Reading a minibinder's interface with an acyltransferase

The target is an acyltransferase from Microbacteriaceae.

Target sequence: MGARVHLVNLVSAVLPQTRWFSTRRRLYQWAGADLAPGVRINGGVVLQGSNVTIGEGTWVGRRTEIVPGSHAKVTIGVRCDVSQDVLFVTGTHEIGTSTRRAGPGRSDPITVGDGCWIGARATLLGGTTLGNGVVVGAGAVVMGTFPDDVLIVGTPARVVREL

Starting binder: MEEEIAREILERTFERAKPFLDEEDIEFLEYFRKRVKSPEEQKYFLLVLVILGKDTPKAQEILESIKKENPEVYDAFIKLLNQ

The two are predicted to dock like this:
């Protein structure tokens, strides 16, 4: 399923950052992504597959990359703000032997609830589940499950306060 | 010469499709058209035109026009649909 998404990524790259959001959204929908009305995808955003669901009114900032797997969906709720240069990556490897540390591949889904704010350059790893209203600090590396209405920061990300 | 004829076909196809596209798609396609220089870029433009026009009332007419005038683009579109 790579060719459609690849074409759309190339075409989307020539669009101005903050214009023609409906056109950009419909191109990604044609490629197989599940994008609700009002989703705004800025310039330089790359989907590395179509197993992506994004809820109504969510903004995806410049150069953000979303890497789903065939069986590992990336789901982002409604009214989220995903900043620039964020990485969602579902895939990883088991740690193998000293002759090849990248062992068997696996992918785990990523789920972000409604009303979240994902700071610039954050990385969300496979298996991450964020509740509603979560704020992810810039540059955080996120793995695991976090409840509603918390601020998480750091590498690895930890709850630093309730909101 | 060959590039002028191909450009003329691209322009005619776009103008015929415009009445059936929404305004945002037209604005985007005008922006894209100004940046189309090579034959490969012309193929991408026509592919995007077909994609944006596929849900319009005249989608089949647009597609048949491209099949007739630019069969390489038509074949590329069908290949993408089969992926």
């Amino acid at each position: 399923m790579g060719a459609r998404v690849h074409l759309v990524n190339l075409v989307s790259a020539v669009l101005p950052q903050t214009r023609w959001f409906s056109t950009r959204r419909r191109l990604y929908q044609w490629a197989g992504a599940d994008l609700a009305p009002g989703v705004r995808i800025n310039g330089g955003v790359v989907l590395q597959g179509s197993n992506v669901t994004i809820g109504e009114g969510t903004w995806v900032g410049r150069r953000t990359e979303i890497v789903p797997g065939s069986h590992a969906k990336v789901t982002i709720g409604v009214r989220c703000d995903v900043s620039q240069d964020v990485l969602f990556v579902t895939g990883t490897h088991e740690i193998g032997t000293s002759t090849r540390r990248a062992g068997p591949g696996r992918s785990d889904p990523i789920t972000v609830g409604d009303g979240c704010w994902i700071g610039a350059r954050a990385t969300l790893l496979g298996g991450t589940t964020l509740g509603n209203g979560v704020v992810v600090g810039a540059g955080a590396v996120v793995m695991g499950t976090f409840p509603d209405d918390v601020l998480i920061v750091g590498t690895p990300a930890r709850v630093v306060r309730e909101l | 010469m060959e590039e002028e004829i191909a450009r003329e076909i691209l322009e005619r196809t776009f103008e015929r499709a415009k009445p059936f596209l929404d305004e945002e798609d037209i604005e985007f396609l005008e922006y894209f058209r100004k940046r189309v220089k090579s034959p490969e870029e012309q193929k991408y433009f026509l592919l995007v035109l077909v994609i944006l026009g596929k849900d319009t009332p005249k989608a089949q007419e647009i597609l048949e026009s491209i099949k007739k005038e630019n069969p390489e683009v038509y074949d590329a579109f069908i290949k993408l649909l089969n992926q």

Nothing here was measured: every structure and every effect on binding is a computer prediction.

The first variant changes the binder's Asp22 to Ala and Phe28 to Leu. In the template, meaning the best design so far, Asp22 forms a salt bridge with target Arg26, and Phe28 rests against target Val11, Leu15, Trp20 and Thr23. What verdict would you give this pair? Unfavourable; predicted binding goes down. Ala22 makes no lasting contact, and the smaller Leu28 keeps every partner except Val11. Either loss could be responsible.

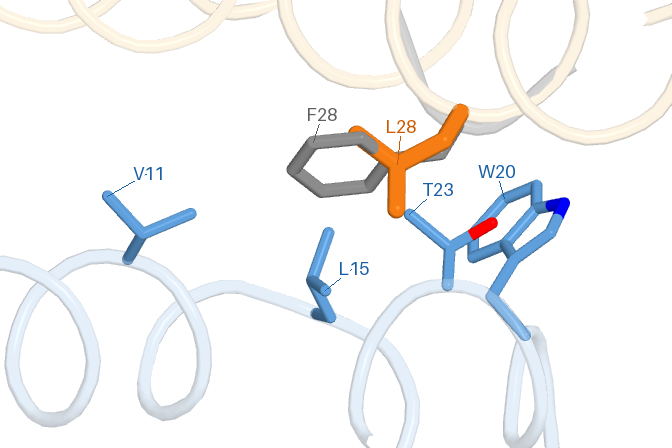
Phe28 to Leu beside target Val11, Leu15, Trp20 and Thr23, with the old side chain gray, the new one orange and target residues blue. The close-ups each come from a single predicted structure, whose polar contacts are dashed; the text follows the consensus of the predictions, so the two can differ.

Next come Glu24 to Arg and Asp25 to Val. Binder Glu24 lies against target Trp20 and Ser22 and hydrogen bonds to the Thr23 side chain and the backbone from Phe21 to Thr23. Asp25 bonds to Thr23 and pairs with Arg26. How does this change affinity? It probably lowers it sharply, and the model cannot place the binder reliably. Neither replacement can accept hydrogen bonds as a carboxylate does, which may remove an anchor.

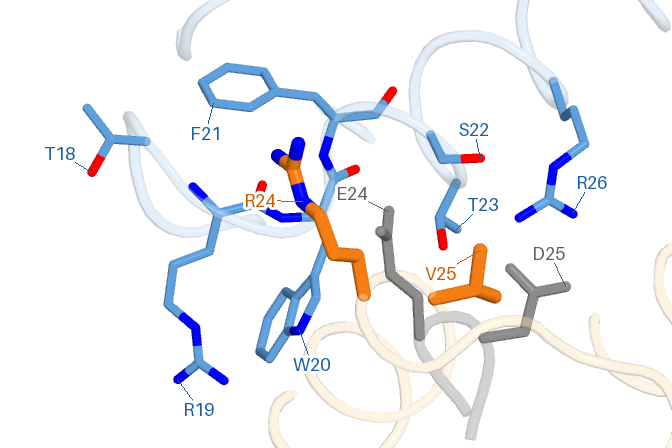
Glu24 to Arg and Asp25 to Val, overlaid on the template's pose near target Trp20, Phe21, Ser22, Thr23 and Arg26.

Is Phe28 to Trp with Tyr31 to Phe an upgrade, given that Phe28 covers the patch around target Leu15 and Tyr31 leans on target Pro16 and Trp20? No, it is a large predicted downgrade, with no dependable binding position. The bigger indole may crowd the patch, though the loss of Tyr31's hydroxyl could also matter.

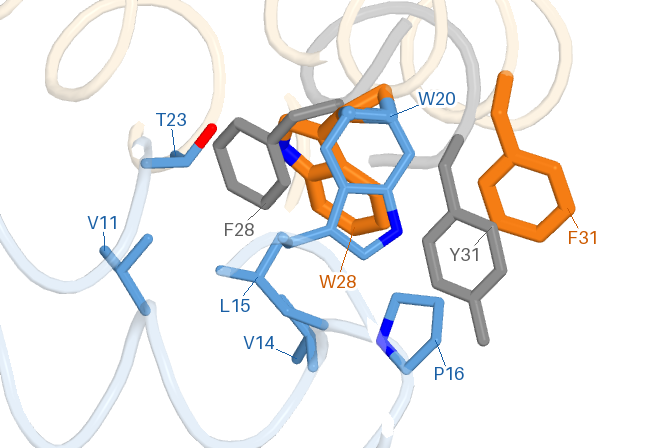
Phe28 to Trp and Tyr31 to Phe near target Val11, Leu15, Pro16 and Trp20.

Binder Glu27 lies along target Trp20 and hydrogen bonds to it, while Ile51 meets target Leu27 and Trp30. How would you judge Glu27 to Lys with Ile51 to Val? Strongly unfavourable; expected binding falls and the placement becomes uncertain. Lysine cannot accept a hydrogen bond from tryptophan, and valine offers one carbon less for packing, so both are plausible causes.

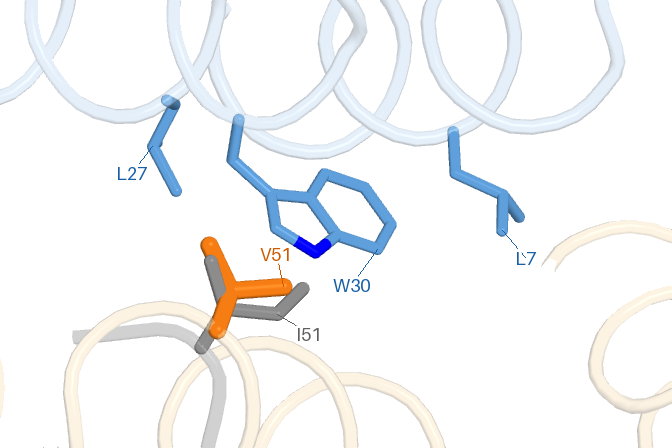
Ile51 to Val beside target Leu7, Leu27 and Trp30.

Glu24 to Lys and Asp25 to Lys alter the binder residues that bond to target Thr23, the nearby backbone and Arg26. What happens to affinity? It probably drops a long way, and no trustworthy complex emerges. Two positive charges now replace two negative ones near an arginine, likely adding repulsion to the loss of hydrogen bonds.

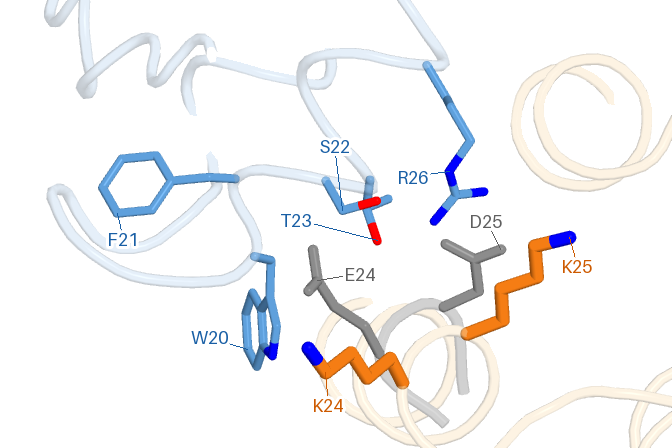
Glu24 to Lys and Asp25 to Lys, superimposed on the template's pose beside target Ser22, Thr23 and Arg26.

Another variant combines Glu24 to Arg with Leu81 to Ala. Glu24 holds the target stretch from Trp20 to Thr23, and Leu81 bonds to target Arg4 through its own backbone. Is this an upgrade? No, predicted binding is far weaker, and the docking is unsettled. Alanine can in principle make the same backbone bond, so suspicion falls on position 24, although Leu81 might also support the binder's fold.

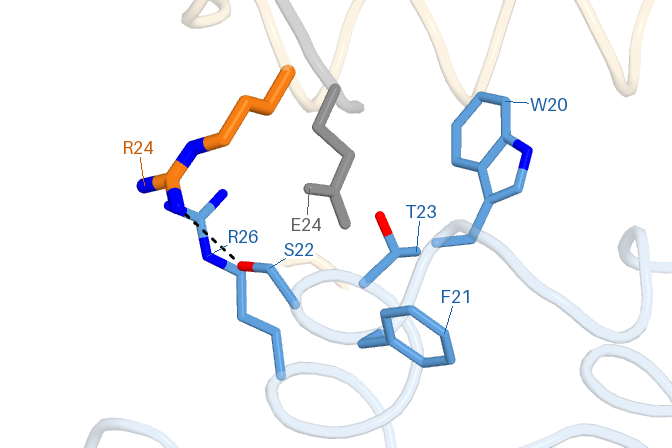
Glu24 to Arg near target Trp20, Phe21, Ser22, Thr23 and Arg26.

What is your verdict on Asp22 to Trp with Phe28 to Tyr, at the binder's salt bridge to target Arg26 and its contact with Val11, Leu15, Trp20 and Thr23? Very unfavourable; computed binding declines, with no clear arrangement of the two proteins. Tyrosine would bring a hydroxyl into a largely greasy patch, and tryptophan puts bulk where a small charged residue sat. Either might disrupt the fit.

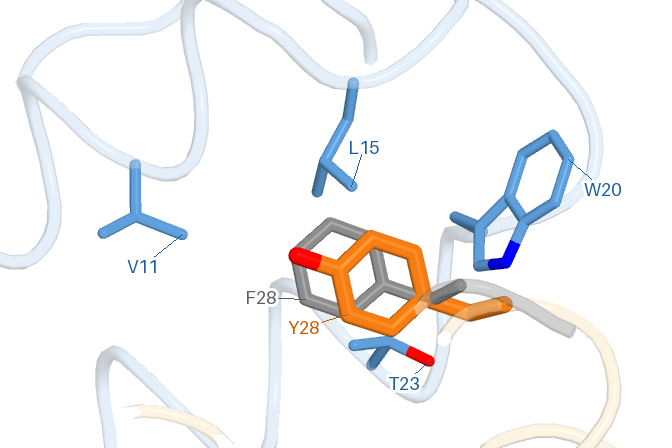
Phe28 to Tyr beside target Val11, Leu15, Trp20 and Thr23.

Now take Asp22 to Asn and Phe28 to Met, again starting from the Arg26 salt bridge and the ring against target Val11, Leu15, Trp20 and Thr23. How does affinity respond? It probably rises, and this variant becomes the template. Asn22 only grazes Arg26, so that salt bridge is dispensable here. Met28 touches Leu15 and Trp20, while binder Tyr31, Phe32 and Leu47 pick up target Leu15, Val14 and Leu7, respectively. Flexible methionine may let its neighbours settle closer, but the credit belongs to the pair.

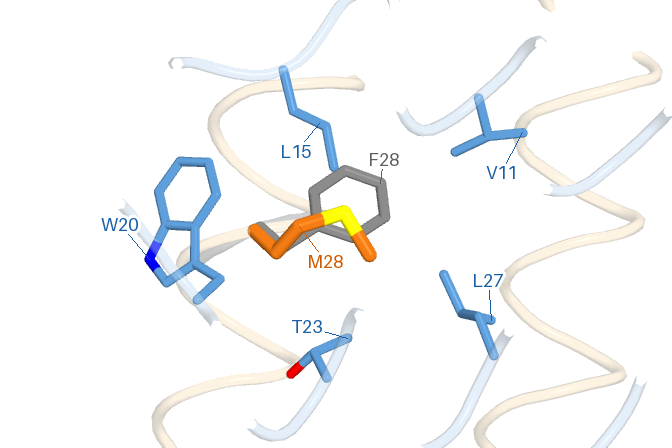
Phe28 to Met among target Val11, Leu15, Trp20, Thr23 and Leu27.

Binder Leu47 now sits against target Leu7, and Ile51 against Leu27 and Trp30. Is Leu47 to Glu with Ile51 to Val an upgrade? No, it is a steep downgrade in predicted binding. Glu47 hardly reaches Leu7, and Val51 keeps Trp30 but loses Leu27. Binder Tyr44 gains target Leu10, yet a charge and a shorter side chain both seem poorly suited to this hydrophobic surface.

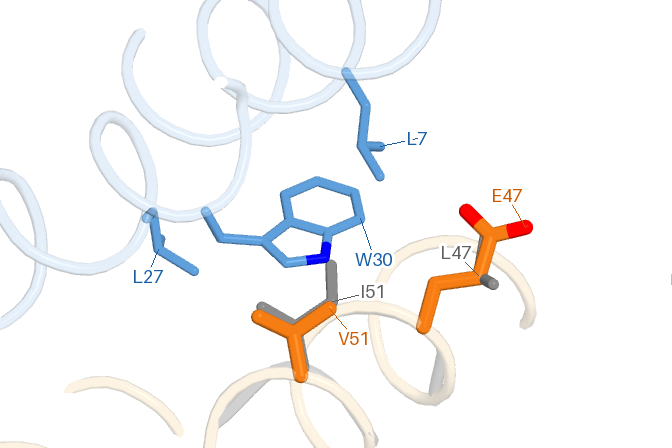
Leu47 to Glu and Ile51 to Val near target Leu7, Leu27 and Trp30.

How would you rate Glu24 to Met with Asp25 to Ser, where the template bonds to the backbone of target Ser22, to Thr23 and to Arg26? Markedly unfavourable; modelled binding goes down and the binder's position is in doubt. No positive charge is introduced this time, which suggests that the carboxylates themselves matter. Methionine has roughly glutamate's reach but little of its hydrogen bonding ability.

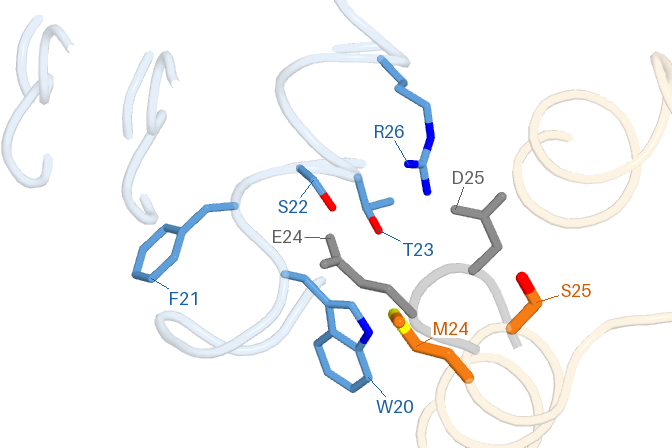
Glu24 to Met and Asp25 to Ser near target Trp20, Ser22, Thr23 and Arg26.

Binder Thr13 has no regular contact with the target, and Leu81 makes its backbone bond to target Arg4. What do Thr13 to Gln and Leu81 to Val do to affinity? They probably raise it, and both enter the template. Gln13 also makes no lasting contact, Val81 keeps the backbone bond, and binder Asp55 gains a salt bridge with target Arg26. That bridge may help, but the mutated residues' own contacts do not explain the gain.

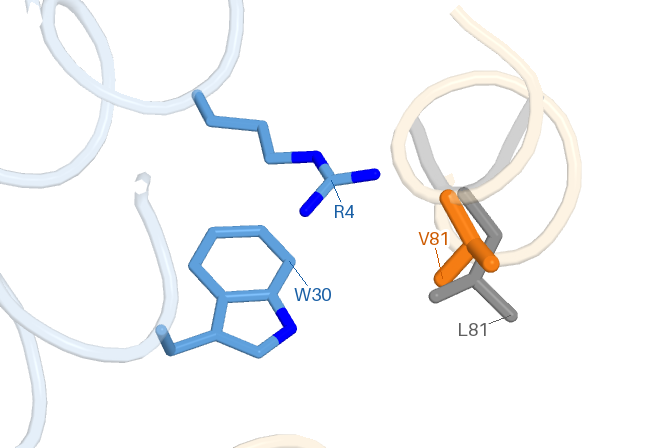
Leu81 to Val beside target Arg4 and Trp30.

Do Leu47 to Gln and Leu52 to Arg improve on this template, in which Leu47 touches target Leu7 and Leu52 touches Thr23 and Leu27? No, expected binding is much worse, and the model finds no convincing fit. Both mutations put polar groups on a nonpolar face, where shedding water is costly, and Arg52 might also repel target Arg26.

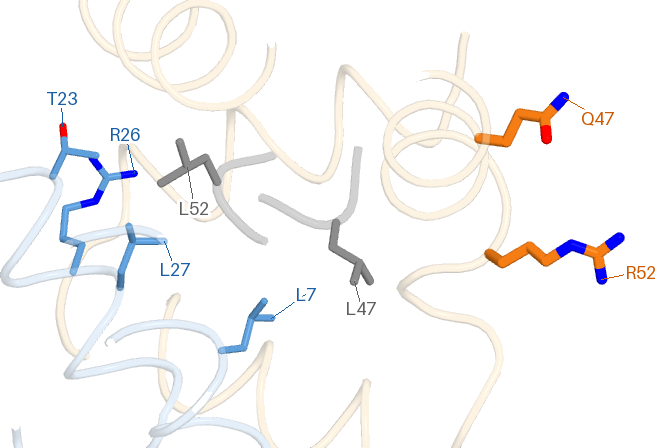
Leu47 to Gln and Leu52 to Arg, placed on the template's pose near target Leu7, Thr23, Arg26 and Leu27.

Consider Ser38 to Asn and Asp55 to Gln. Ser38 lies in a binder loop without a persistent target contact, while Asp55 pairs with target Arg26. What is the verdict? Heavily unfavourable; predicted binding goes down. Asn38 gains no partner, and Gln55 trades the salt bridge for a hydrogen bond to Arg26. The lost charge may count, but so small a contact change does not fully explain so large a drop, and the loop mutation could contribute.

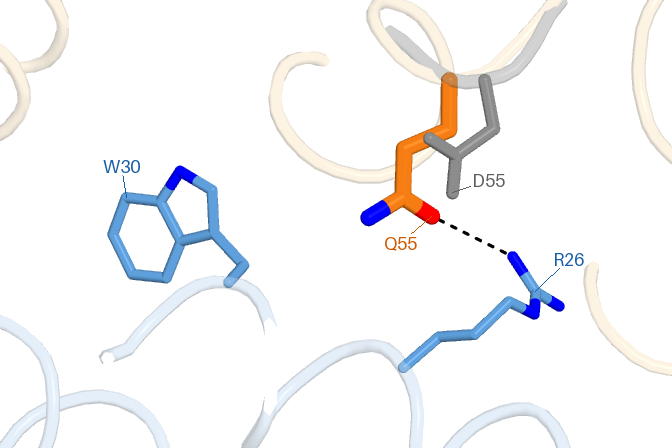
Asp55 to Gln beside target Arg26 and Trp30.

Glu24 to Met and Asp25 to Trp replace the binder's links to the target backbone at Phe21 to Thr23, the Thr23 side chain and Arg26. Which way does affinity move? Probably far down, with no reliable docking. Tryptophan can stack against arginine, but any such benefit apparently fails to make up for the two carboxylates.

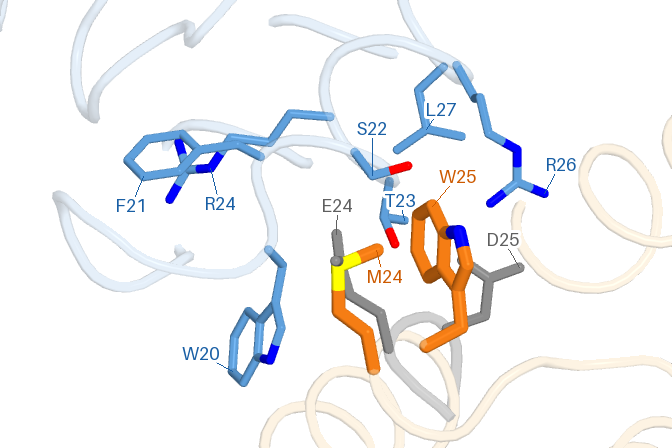
Glu24 to Met and Asp25 to Trp, set onto the template's pose near target Trp20, Ser22, Thr23 and Arg26.

Is Asn22 to Glu with Glu24 to Phe an upgrade, when Asn22 just brushes target Arg26 and Glu24 both packs and hydrogen bonds along Trp20 to Thr23? No, it is a major computed downgrade, and the complex is poorly defined. Phenylalanine cannot supply those hydrogen bonds, and an acid two positions away seems unable to stand in.

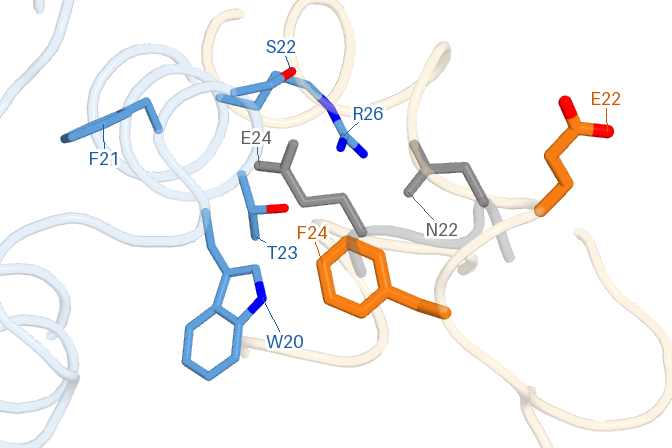
Asn22 to Glu and Glu24 to Phe, overlaid on the template's pose beside target Trp20, Ser22, Thr23 and Arg26.

In the template, Phe32 contacts target Val11 and Val14. Leu80 meets target Ala3, Arg4 and Trp30, and its backbone bonds to Arg4. What verdict would you give Phe32 to Leu with Leu80 to Met? Favourable; predicted binding goes up, and both mutations are kept. Leu32 shifts to Leu15, while Met80 retains the old contacts and adds Leu7. Binder Met28 also reaches target Thr23 and Leu27, and Tyr31 bonds to the backbone of target Val14. The pair likely allows a snugger fit, though their shares cannot be separated.

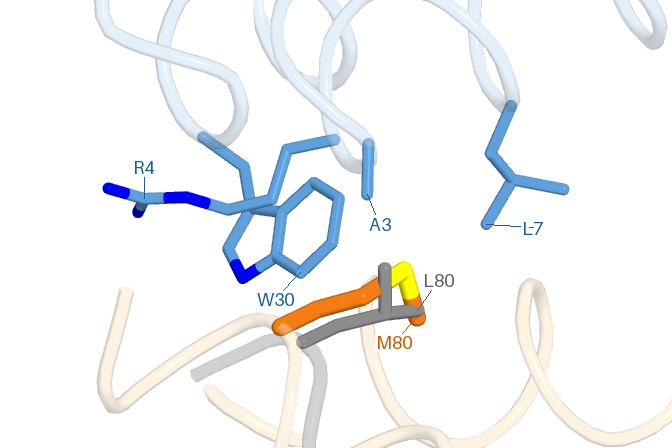
Leu80 to Met among target Ala3, Arg4, Leu7 and Trp30.

This variant is the best overall, with a confidently modelled interface and far better predicted binding than the starting design. It carries Thr13 to Gln, Asp22 to Asn, Phe28 to Met, Phe32 to Leu, Leu80 to Met and Leu81 to Val.

Final binder: MEEEIAREILERQFERAKPFLNEEDIEMLEYLRKRVKSPEEQKYFLLVLVILGKDTPKAQEILESIKKENPEVYDAFIKMVNQ

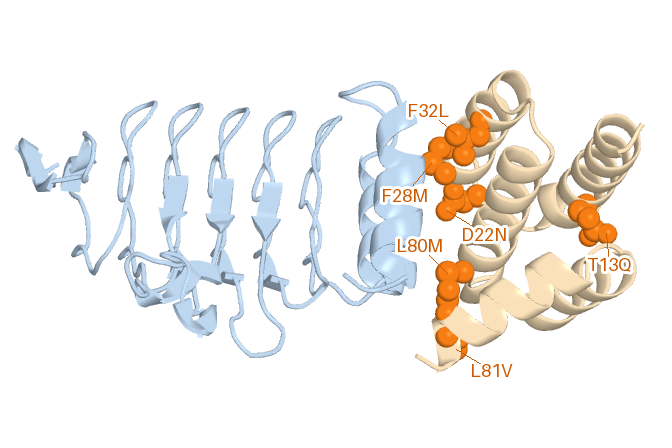
The whole final complex, with the target pale blue, the binder pale orange and side chains that differ from the start as orange spheres.

For this target, the predictions favour an acidic anchor beside a broad hydrophobic face. Binder Glu24 bonds to target Thr23 and the adjoining backbone, Asp25 to Thr23 and Arg26, and Glu27 to Trp20. Every variant replacing one of these fares far worse, although each also carries a second mutation. Asp55 looks worth keeping too, but its salt bridge is not a steady feature of the final model.

On the hydrophobic face, the favoured combination has Met28, Tyr31 and Leu32 around target Leu15, with the first two also on Trp20. Binder Tyr44, Leu47, Val48, Ile51 and Leu52 cover target Leu7, Val11, Leu27 and Trp30, while Phe77 and Met80 close over Trp30 and Met80 extends to Ala3, Arg4 and Leu7. The predictions favour flexible or aliphatic side chains at 28, 32 and 80, and argue against losing the anchoring acids, enlarging the ring at 28, shortening Ile51, or placing polar groups at 47 and 52.